# Side-chain substitutions in a nanobody against a STAS domain

The site on this STAS domain-containing protein from Micromonospora poses a mixed chemical problem: a binder must cover leucine, isoleucine and phenylalanine side chains on a mostly helical surface while accommodating nearby hydroxyl groups and arginines. All structures and binding changes described here are computed predictions, not laboratory measurements.

Target sequence: MDRSDPAVPVIGVGGDLAYATAAPLRAEVDRLLAGRPATLVLDFADLLFLDSTGLSVIVHAWREGQQVGTRIELRAVPRFLETILDLTGVTGLLDRAPVDDRTGPPATGSAASA

Starting nanobody: QVQLVESGGGLVQPGGSLRLSCAASGFTFSDFWMNWVRQPPGKGLEWVSGIDDDGDFTTYADSVEGRFTIIRDNDKKMVYLQMTSLKTEDTAVYYCAKDAFPVSPDGTLEISAASEGQGTQVTVSS

In silico complex, binder last:
């Protein structure tokens, strides 16, 4: 169940996030960011595996979010993913606020799975 | 066939510099993070550095940060590791890898021995 923000889009990411499976997640991230939400959530409760191509999708989401003023929030991060994010410094990126200027339309409620 | 060919290693004294090269073929190079991993004598693989697919984000193990620089050239399908201020503990066989972060479901980080190349030996000795 999503926390408190009823119009915050959430992508559920399950199974393997790796080279062969990363493209649908990247496409869904791009689609949801076109709406310029204040926050986009990636929910990893069902994630089983990640490689460096999967990590690139998380960095892609953060980079594109910075361009449109969207904060990327990770939810239900399993320990193995936390280890990778800490090792690579991606955790520090995600804590940075997006650059100021956004035209903040009302958030649009939507959910999708990866 | 994925192929990664490392070169540029050698014998240097502490404080010296080397630049390692990795030539990649057999996959869509610009789609992947590229990594350097190393295997010190008698030890397992240790992740050293990574660079994202377009080269805008670089990351380093704490033990090499500030001394090593990872660079990629997507047009030439090359990744490089510029090493400075080398220490004896940097002695290792260095491999480049495109899948350095496989992680088991129990949260254990497994740096894969799936390097496709023979590696390049770096020896730092007085």

Numbering runs sequentially along each chain, not by an antibody scheme. Every substitution is made in the binder, and each variant is built on and compared with the incumbent, the best design so far.

(1) Asp31Thr changes a CDR1 residue lying against target Tyr19, and Phe101Leu a CDR3 ring touching target Ser52, Leu55, Ile84, Leu87 and Thr88. The pair is predicted to be neutral, and the starting design stays. Thr31 has no stable partner, while Leu101 meets target Asp51, Ser52 and Ile84. The pose shifts and binder Pro102 takes over target Leu87 and Thr88, perhaps offsetting the losses.

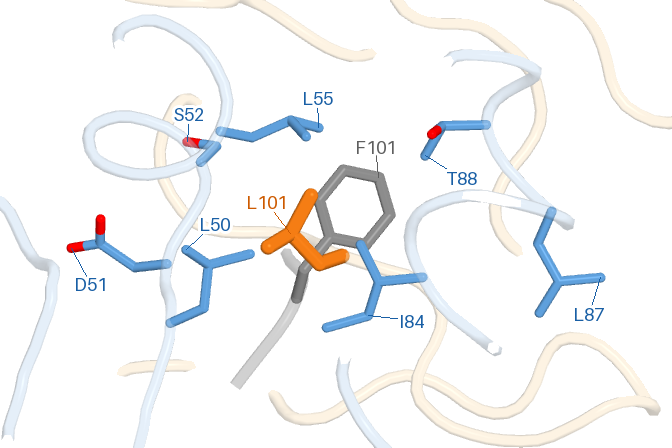
Phe101Leu, with the old side chain gray, the new one orange, and target residues including Leu55, Ile84 and Leu87 blue. The close-ups each come from a single predicted structure, whose polar contacts are dashed; a bond that most other predictions lack is treated as absent in the text.

(2) Val103Ile and Leu109Val alter CDR3, where the valine touches target Phe80 and Ile84 and the leucine touches target Thr83. Predicted affinity is higher, and both are kept. Ile103 additionally reaches target Phe49, and Val109 spans target Phe80, Thr83 and Ile84. Fuller coverage of this hydrophobic patch is the likely reason, though the two contributions cannot be separated.

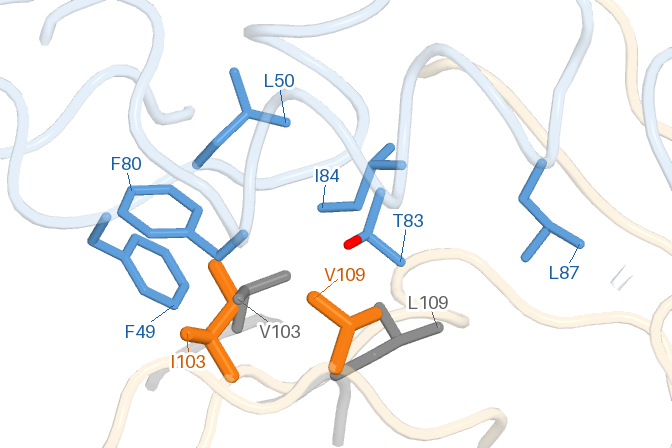
Val103Ile and Leu109Val beside target Phe49, Phe80, Thr83 and Ile84.

(3) Pro102Asp replaces a CDR3 proline that has no lasting contact with the target. The variant comes out ahead in the prediction and becomes the incumbent. Asp102 also lacks a partner, and binder Asp99 loses a hydrogen bond to the backbone of target Ser52. The contacts do not explain the gain; altered loop flexibility is one possibility.

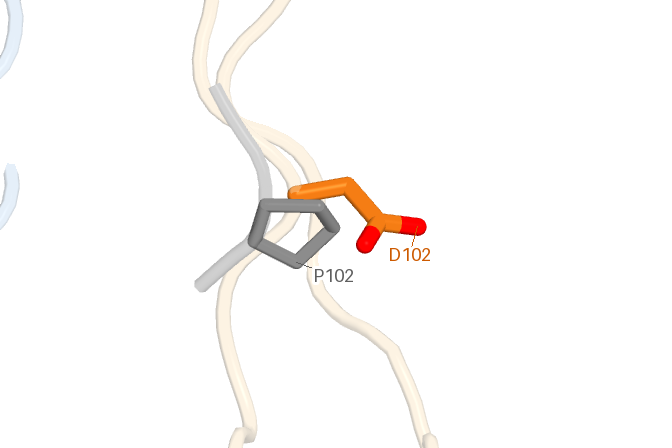
Pro102Asp, with no target residue near enough to be drawn.

(4) Asp52Gly removes a CDR2 salt bridge to target Arg63, and Gly107Arg enlarges a residue that grazes target Phe80. Predicted affinity is lower. Arg107 contacts target Leu48 and Phe80 and hydrogen-bonds to the backbone of target Leu47, but Gly52 has no stable contact and binder Phe57 leaves target Val90. The CDR2 losses may outweigh what the arginine adds.

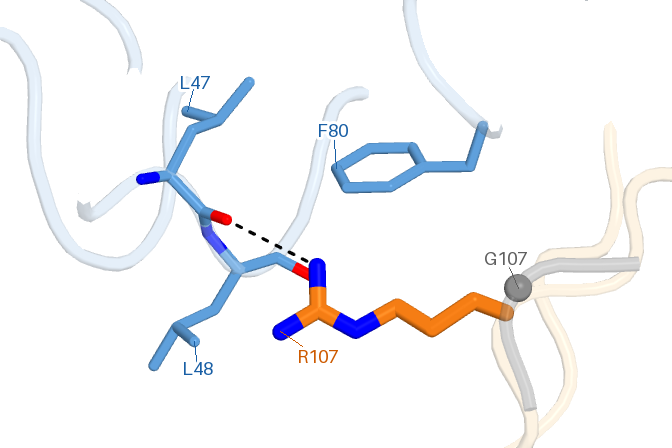
Gly107Arg near target Leu47, Leu48 and Phe80.

(5) Ile111Tyr acts on a CDR3 residue that only brushes target Leu87. It is predicted to be strongly deleterious. Tyr111 does rest against that leucine, so the contacts leave the loss unexplained. The larger, more polar ring might disturb the loop's own packing.

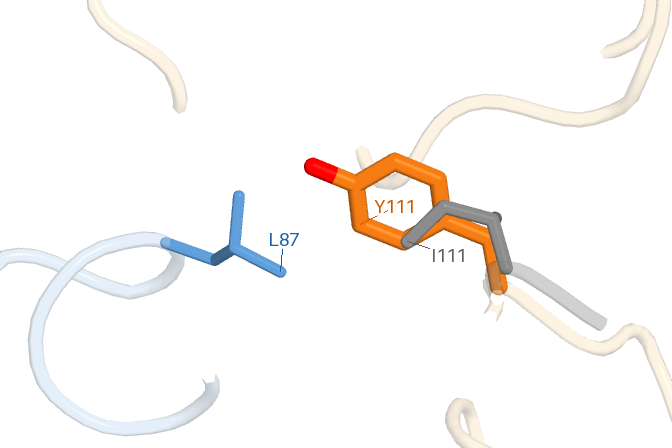
Ile111Tyr next to target Leu87.

(6) Phe57Asn replaces a CDR2 ring seated on target Val59, Val90 and Leu93, and Lys98His a residue whose backbone hydrogen-bonds to target Ser52. This variant falls behind in the prediction. His98 keeps the backbone bond, whereas Asn57 touches only target Trp62. A small polar amide is probably a poor cover for the aliphatic cluster.

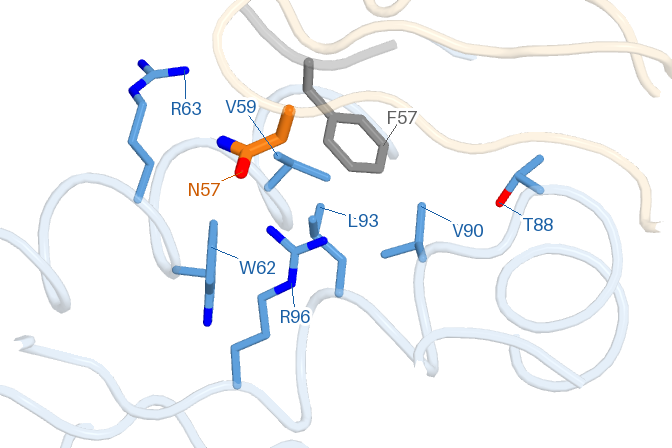
Phe57Asn with target Val59, Trp62, Val90 and Leu93.

(7) Phe57Leu alters the same ring on target Val59, Val90 and Leu93, while Ile103Leu reshapes the residue on target Phe49, Phe80 and Ile84. The combination is predicted to be deleterious. Leu57 trades target Val90 for Trp62, and Leu103 loses target Ile84. Both remain hydrophobic, which suggests that shape also matters.

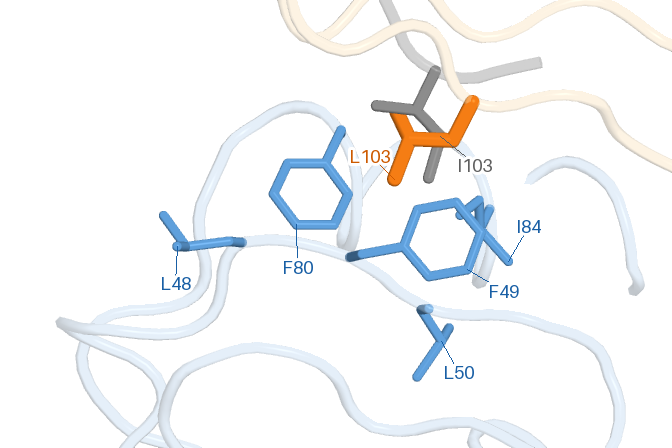
Ile103Leu among target Phe49, Phe80 and Ile84.

(8) Asp52Tyr replaces a salt-bridge partner of target Arg63, and Phe101Val shortens the side chain on target Ile84, Leu87 and Thr88. Predicted affinity is much lower. The binder cannot be placed reliably, so new contacts are unknown. Losing the charge, the ring or both could be responsible.

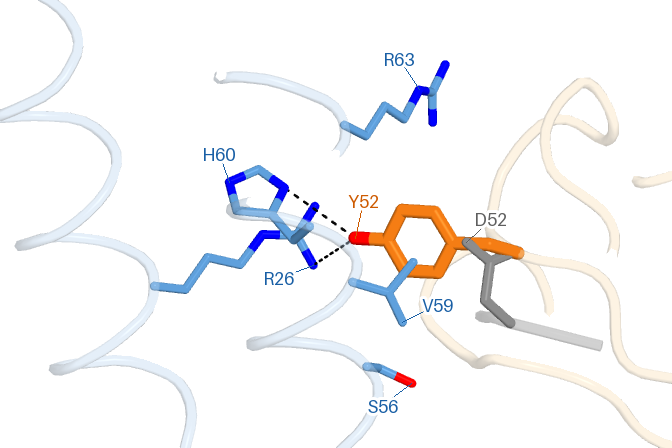
Asp52Tyr with target Ser56, Val59, His60 and Arg63.

(9) Trp33Leu changes the CDR1 indole lying on target Ser52, Leu55 and Thr88, and Ile103Tyr the residue on target Phe49, Phe80 and Ile84. The variant comes out far behind in the prediction. Tyr103 keeps those partners and adds a hydrogen bond to the backbone of target Leu50, while Leu33 exchanges target Thr88 for Ser56. The missing broad indole is a plausible cause, although tyrosine may also fit poorly.

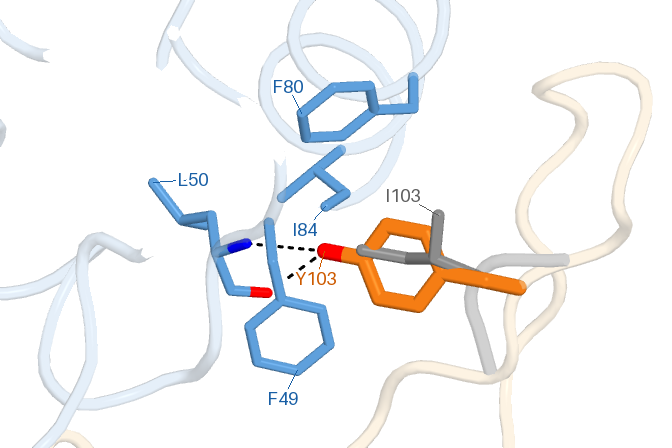
Ile103Tyr beside target Phe49, Leu50, Phe80 and Ile84.

(10) Asp52Asn neutralizes the aspartate paired with target Arg63, and Phe101Val again removes the ring from target Ile84, Leu87 and Thr88. Together they are predicted to be strongly deleterious, and no dependable pose emerges. With asparagine faring like tyrosine in variant 8, the shared valine is suspect, but both variants also remove the charge.

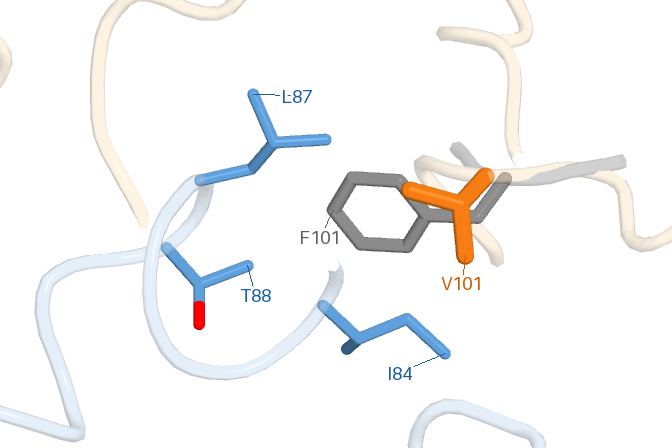
Phe101Val near target Ile84, Leu87 and Thr88.

(11) Asp53Tyr and Asp56Gly remove CDR2 carboxylates that form salt bridges with target Arg26 and Arg63, respectively. Predicted affinity is much higher, and this variant becomes the incumbent. Tyr53 lies against target Arg26, as aromatic rings often do with arginine, and Gly56 scarcely reaches target Arg63. Binder Trp33 gains a backbone hydrogen bond to target Thr53, and binder Asn35 bonds to target Ser52, although binder Asp52 loses its salt bridge and binder Ile103 leaves target Phe49. Together, the substitutions may let a less acidic loop seat the binder better against the target's hydroxyl groups.

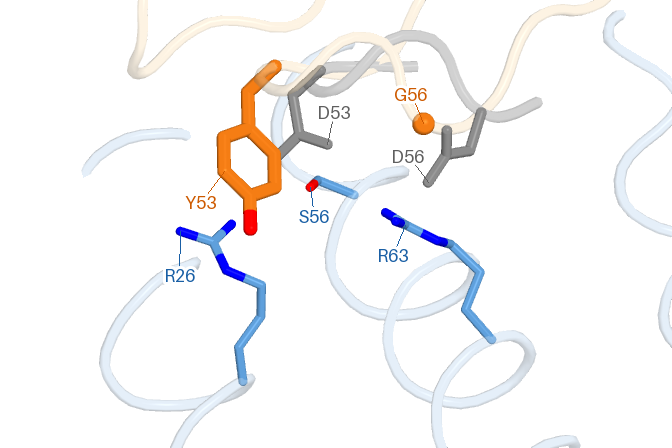
Asp53Tyr and Asp56Gly with target Arg26, Ser56 and Arg63.

(12) Tyr53Glu replaces the ring on target Arg26, and Ile103Val trims the residue now touching target Leu50, Phe80 and Ile84. The prediction puts this variant behind. Glu53 forms a salt bridge with target Arg26 and a hydrogen bond to target Ser56, while Val103 retains only target Phe80. The new polar bonds apparently fail to repay the lost packing.

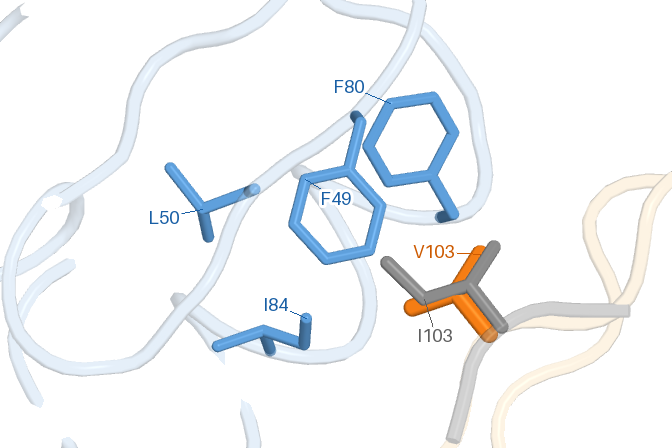
Ile103Val with target Phe49, Leu50, Phe80 and Ile84.

(13) Tyr53Glu again takes the ring off target Arg26, now with Ala113Val at a position lacking stable target contact. Predicted affinity is lower. Glu53 hydrogen-bonds to target Ser56, Val113 finds no partner, and binder Trp33 loses its packing against target Thr53. Position 53, being at the interface, is the likelier cause.

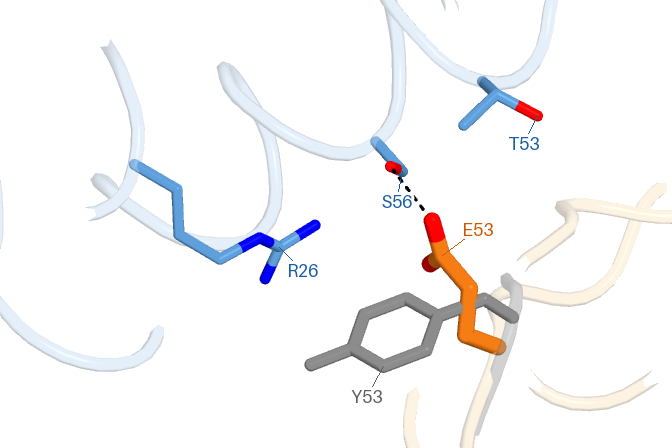
Tyr53Glu beside target Arg26, Thr53 and Ser56.

(14) Trp33Tyr alters the residue on target Ser52, Thr53 and Leu55, and Gly56Thr adds a side chain at the edge of target Arg63. The pair is predicted to be strongly deleterious. Thr56 hydrogen-bonds to the arginine, but Tyr33 loses both packing and the backbone bond with target Thr53. Either the smaller ring or the loss of glycine's flexibility could unseat CDR1.

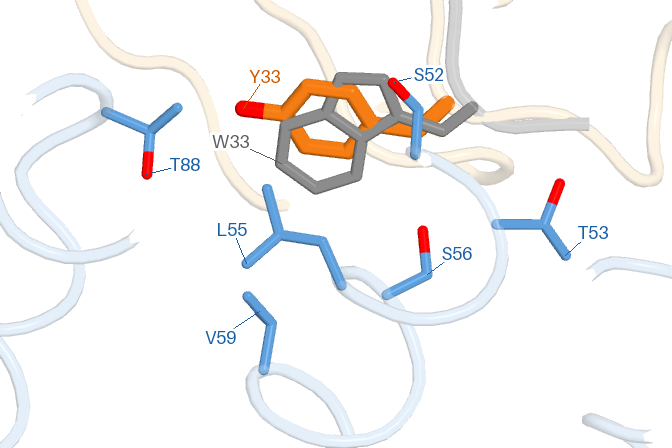
Trp33Tyr among target Ser52, Thr53, Leu55 and Ser56.

(15) Gly56Leu enlarges the glycine that skims target Arg63, and Ala100Glu changes a residue whose backbone bonds to target Ser52. Predicted affinity is far lower. Leu56 contacts the arginine and Glu100 bonds to the serine, but binder Trp33 parts from target Thr53. Bulk at position 56 may shift the binder, and another acid near target Asp51 may be repelled.

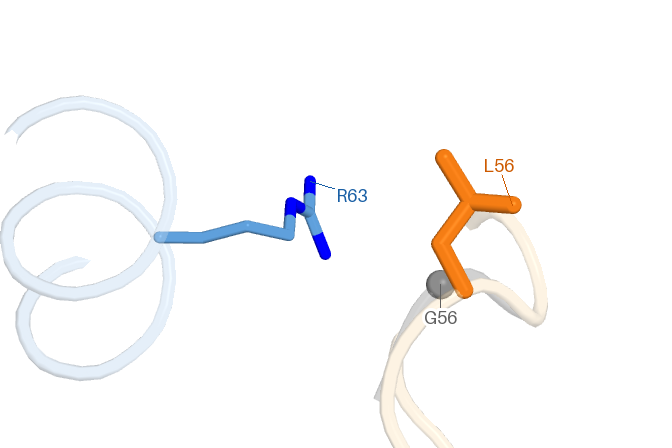
Gly56Leu next to target Arg63.

(16) Tyr53Glu, at the contact with target Arg26, is joined by Thr108Glu at a CDR3 position with no consistent partner. The variant comes out behind in the prediction. Glu108 forms a salt bridge with target Arg79, and Glu53 bonds to target Ser56. Glu53 has now accompanied a loss in three different pairings, suggesting that tyrosine suits this position better.

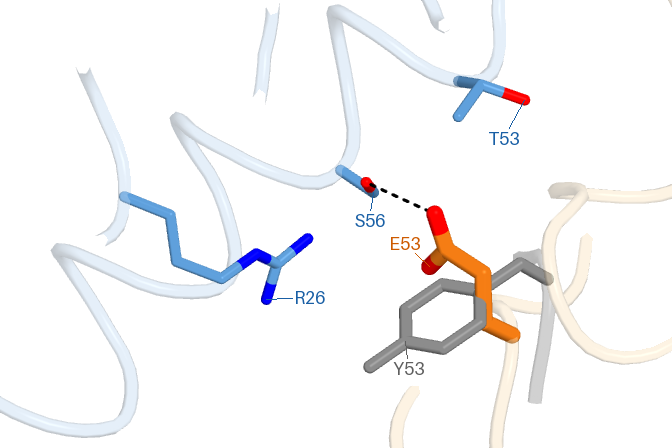
Tyr53Glu with target Arg26, Thr53 and Ser56.

(17) Asp31Leu makes the CDR1 residue against target Tyr19 hydrophobic. Predicted affinity is much lower. Leu31 still touches the tyrosine, but binder Trp33 loses target Thr53 and binder Asn35 loses its bond to target Ser52. The harm therefore seems to travel through the seating of the loop.

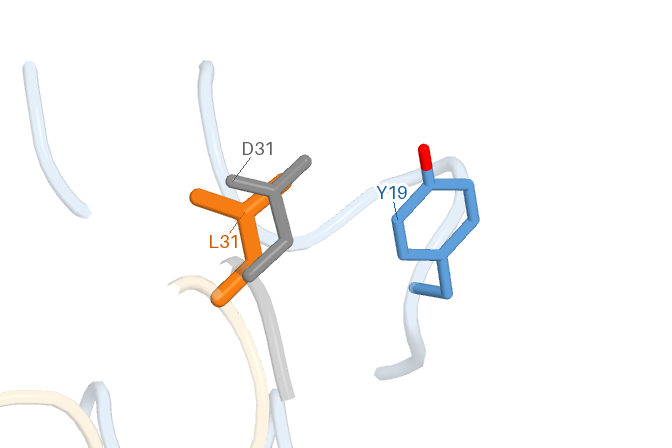
Asp31Leu beside target Tyr19.

(18) Phe57Val shrinks the residue on target Val59, Val90 and Leu93, and Ile103Val the one on target Leu50, Phe80 and Ile84. The prediction leaves this variant far behind. Val57 keeps only target Val59, and Val103 touches target Phe49 and Phe80. Valine is probably too short to cover these patches as fully.

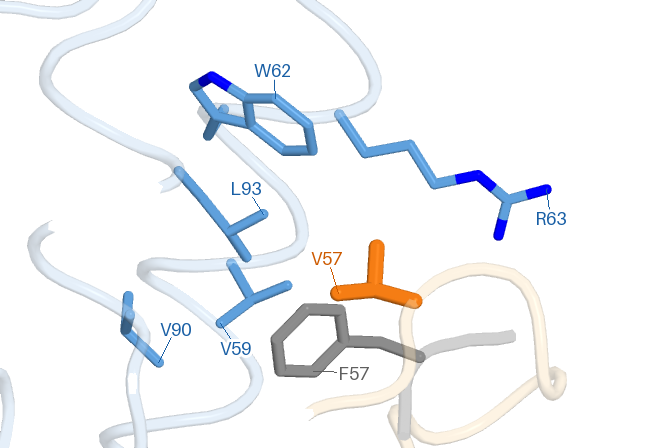
Phe57Val near target Val59, Val90 and Leu93.

(19) Phe57Trp enlarges the ring on target Val59, Val90 and Leu93, and Val109Asn puts an amide where valine meets target Phe80, Thr83 and Ile84. The pair is predicted to be strongly deleterious. Trp57 keeps the same partners, whereas Asn109 retains only target Phe80. Polarity at this hydrophobic patch is the likelier problem, though tryptophan's bulk may contribute.

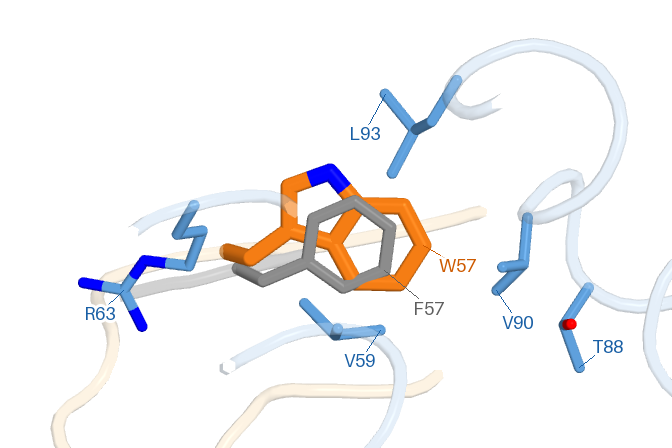
Phe57Trp with target Val59, Val90 and Leu93.

The best design overall is variant 11, which carries Asp53Tyr, Asp56Gly, Pro102Asp, Val103Ile and Leu109Val. Its predicted affinity is much higher than that of the starting nanobody, and its interface is modelled with confidence.

Final sequence: QVQLVESGGGLVQPGGSLRLSCAASGFTFSDFWMNWVRQPPGKGLEWVSGIDYDGGFTTYADSVEGRFTIIRDNDKKMVYLQMTSLKTEDTAVYYCAKDAFDISPDGTVEISAASEGQGTQVTVSS

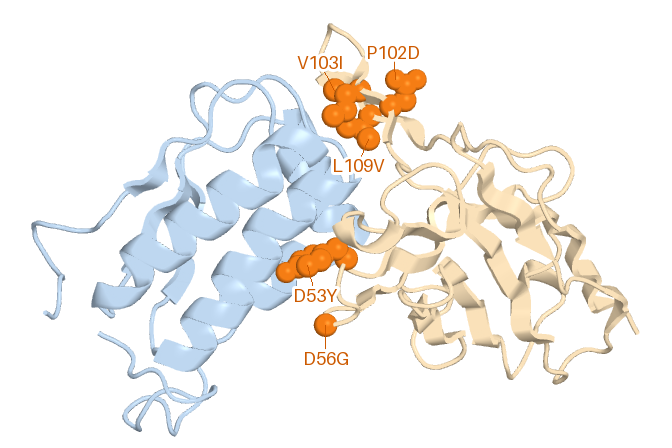
The final complex, with the target pale blue, the binder pale orange, and side chains that differ from the start as orange spheres.

The predictions favor a binder that covers the target's hydrophobic patches with closely fitting side chains. Binder Phe57 lies on target Val59, Val90 and Leu93; binder Phe101 and Trp47 share target Leu87 and Thr88; and the β-branched binder residues Ile103 and Val109 meet target Phe80 and Ile84. At the polar center, they favor binder Trp33 against target Thr53, with hydrogen bonds from binder Asn35, Asp99 and Ala100 to target Ser52. In CDR2 the preferred combination is an aromatic ring at 53 against target Arg26, glycine at 56, and aspartates at 52 and 54 for target Ser56 and Arg63. Aspartate is also favored over proline at binder position 102.

Single substitutions argue against leucine at binder position 31 and tyrosine at 111. Paired ones suggest, less directly, avoiding smaller side chains at 33, 57, 101 and 103, glutamate at 53, bulk at 56 and a polar residue at 109. Across these variants, the predictions favor preserving hydrophobic coverage and the bonds to target Ser52 and Thr53 over adding salt bridges to the target's arginines.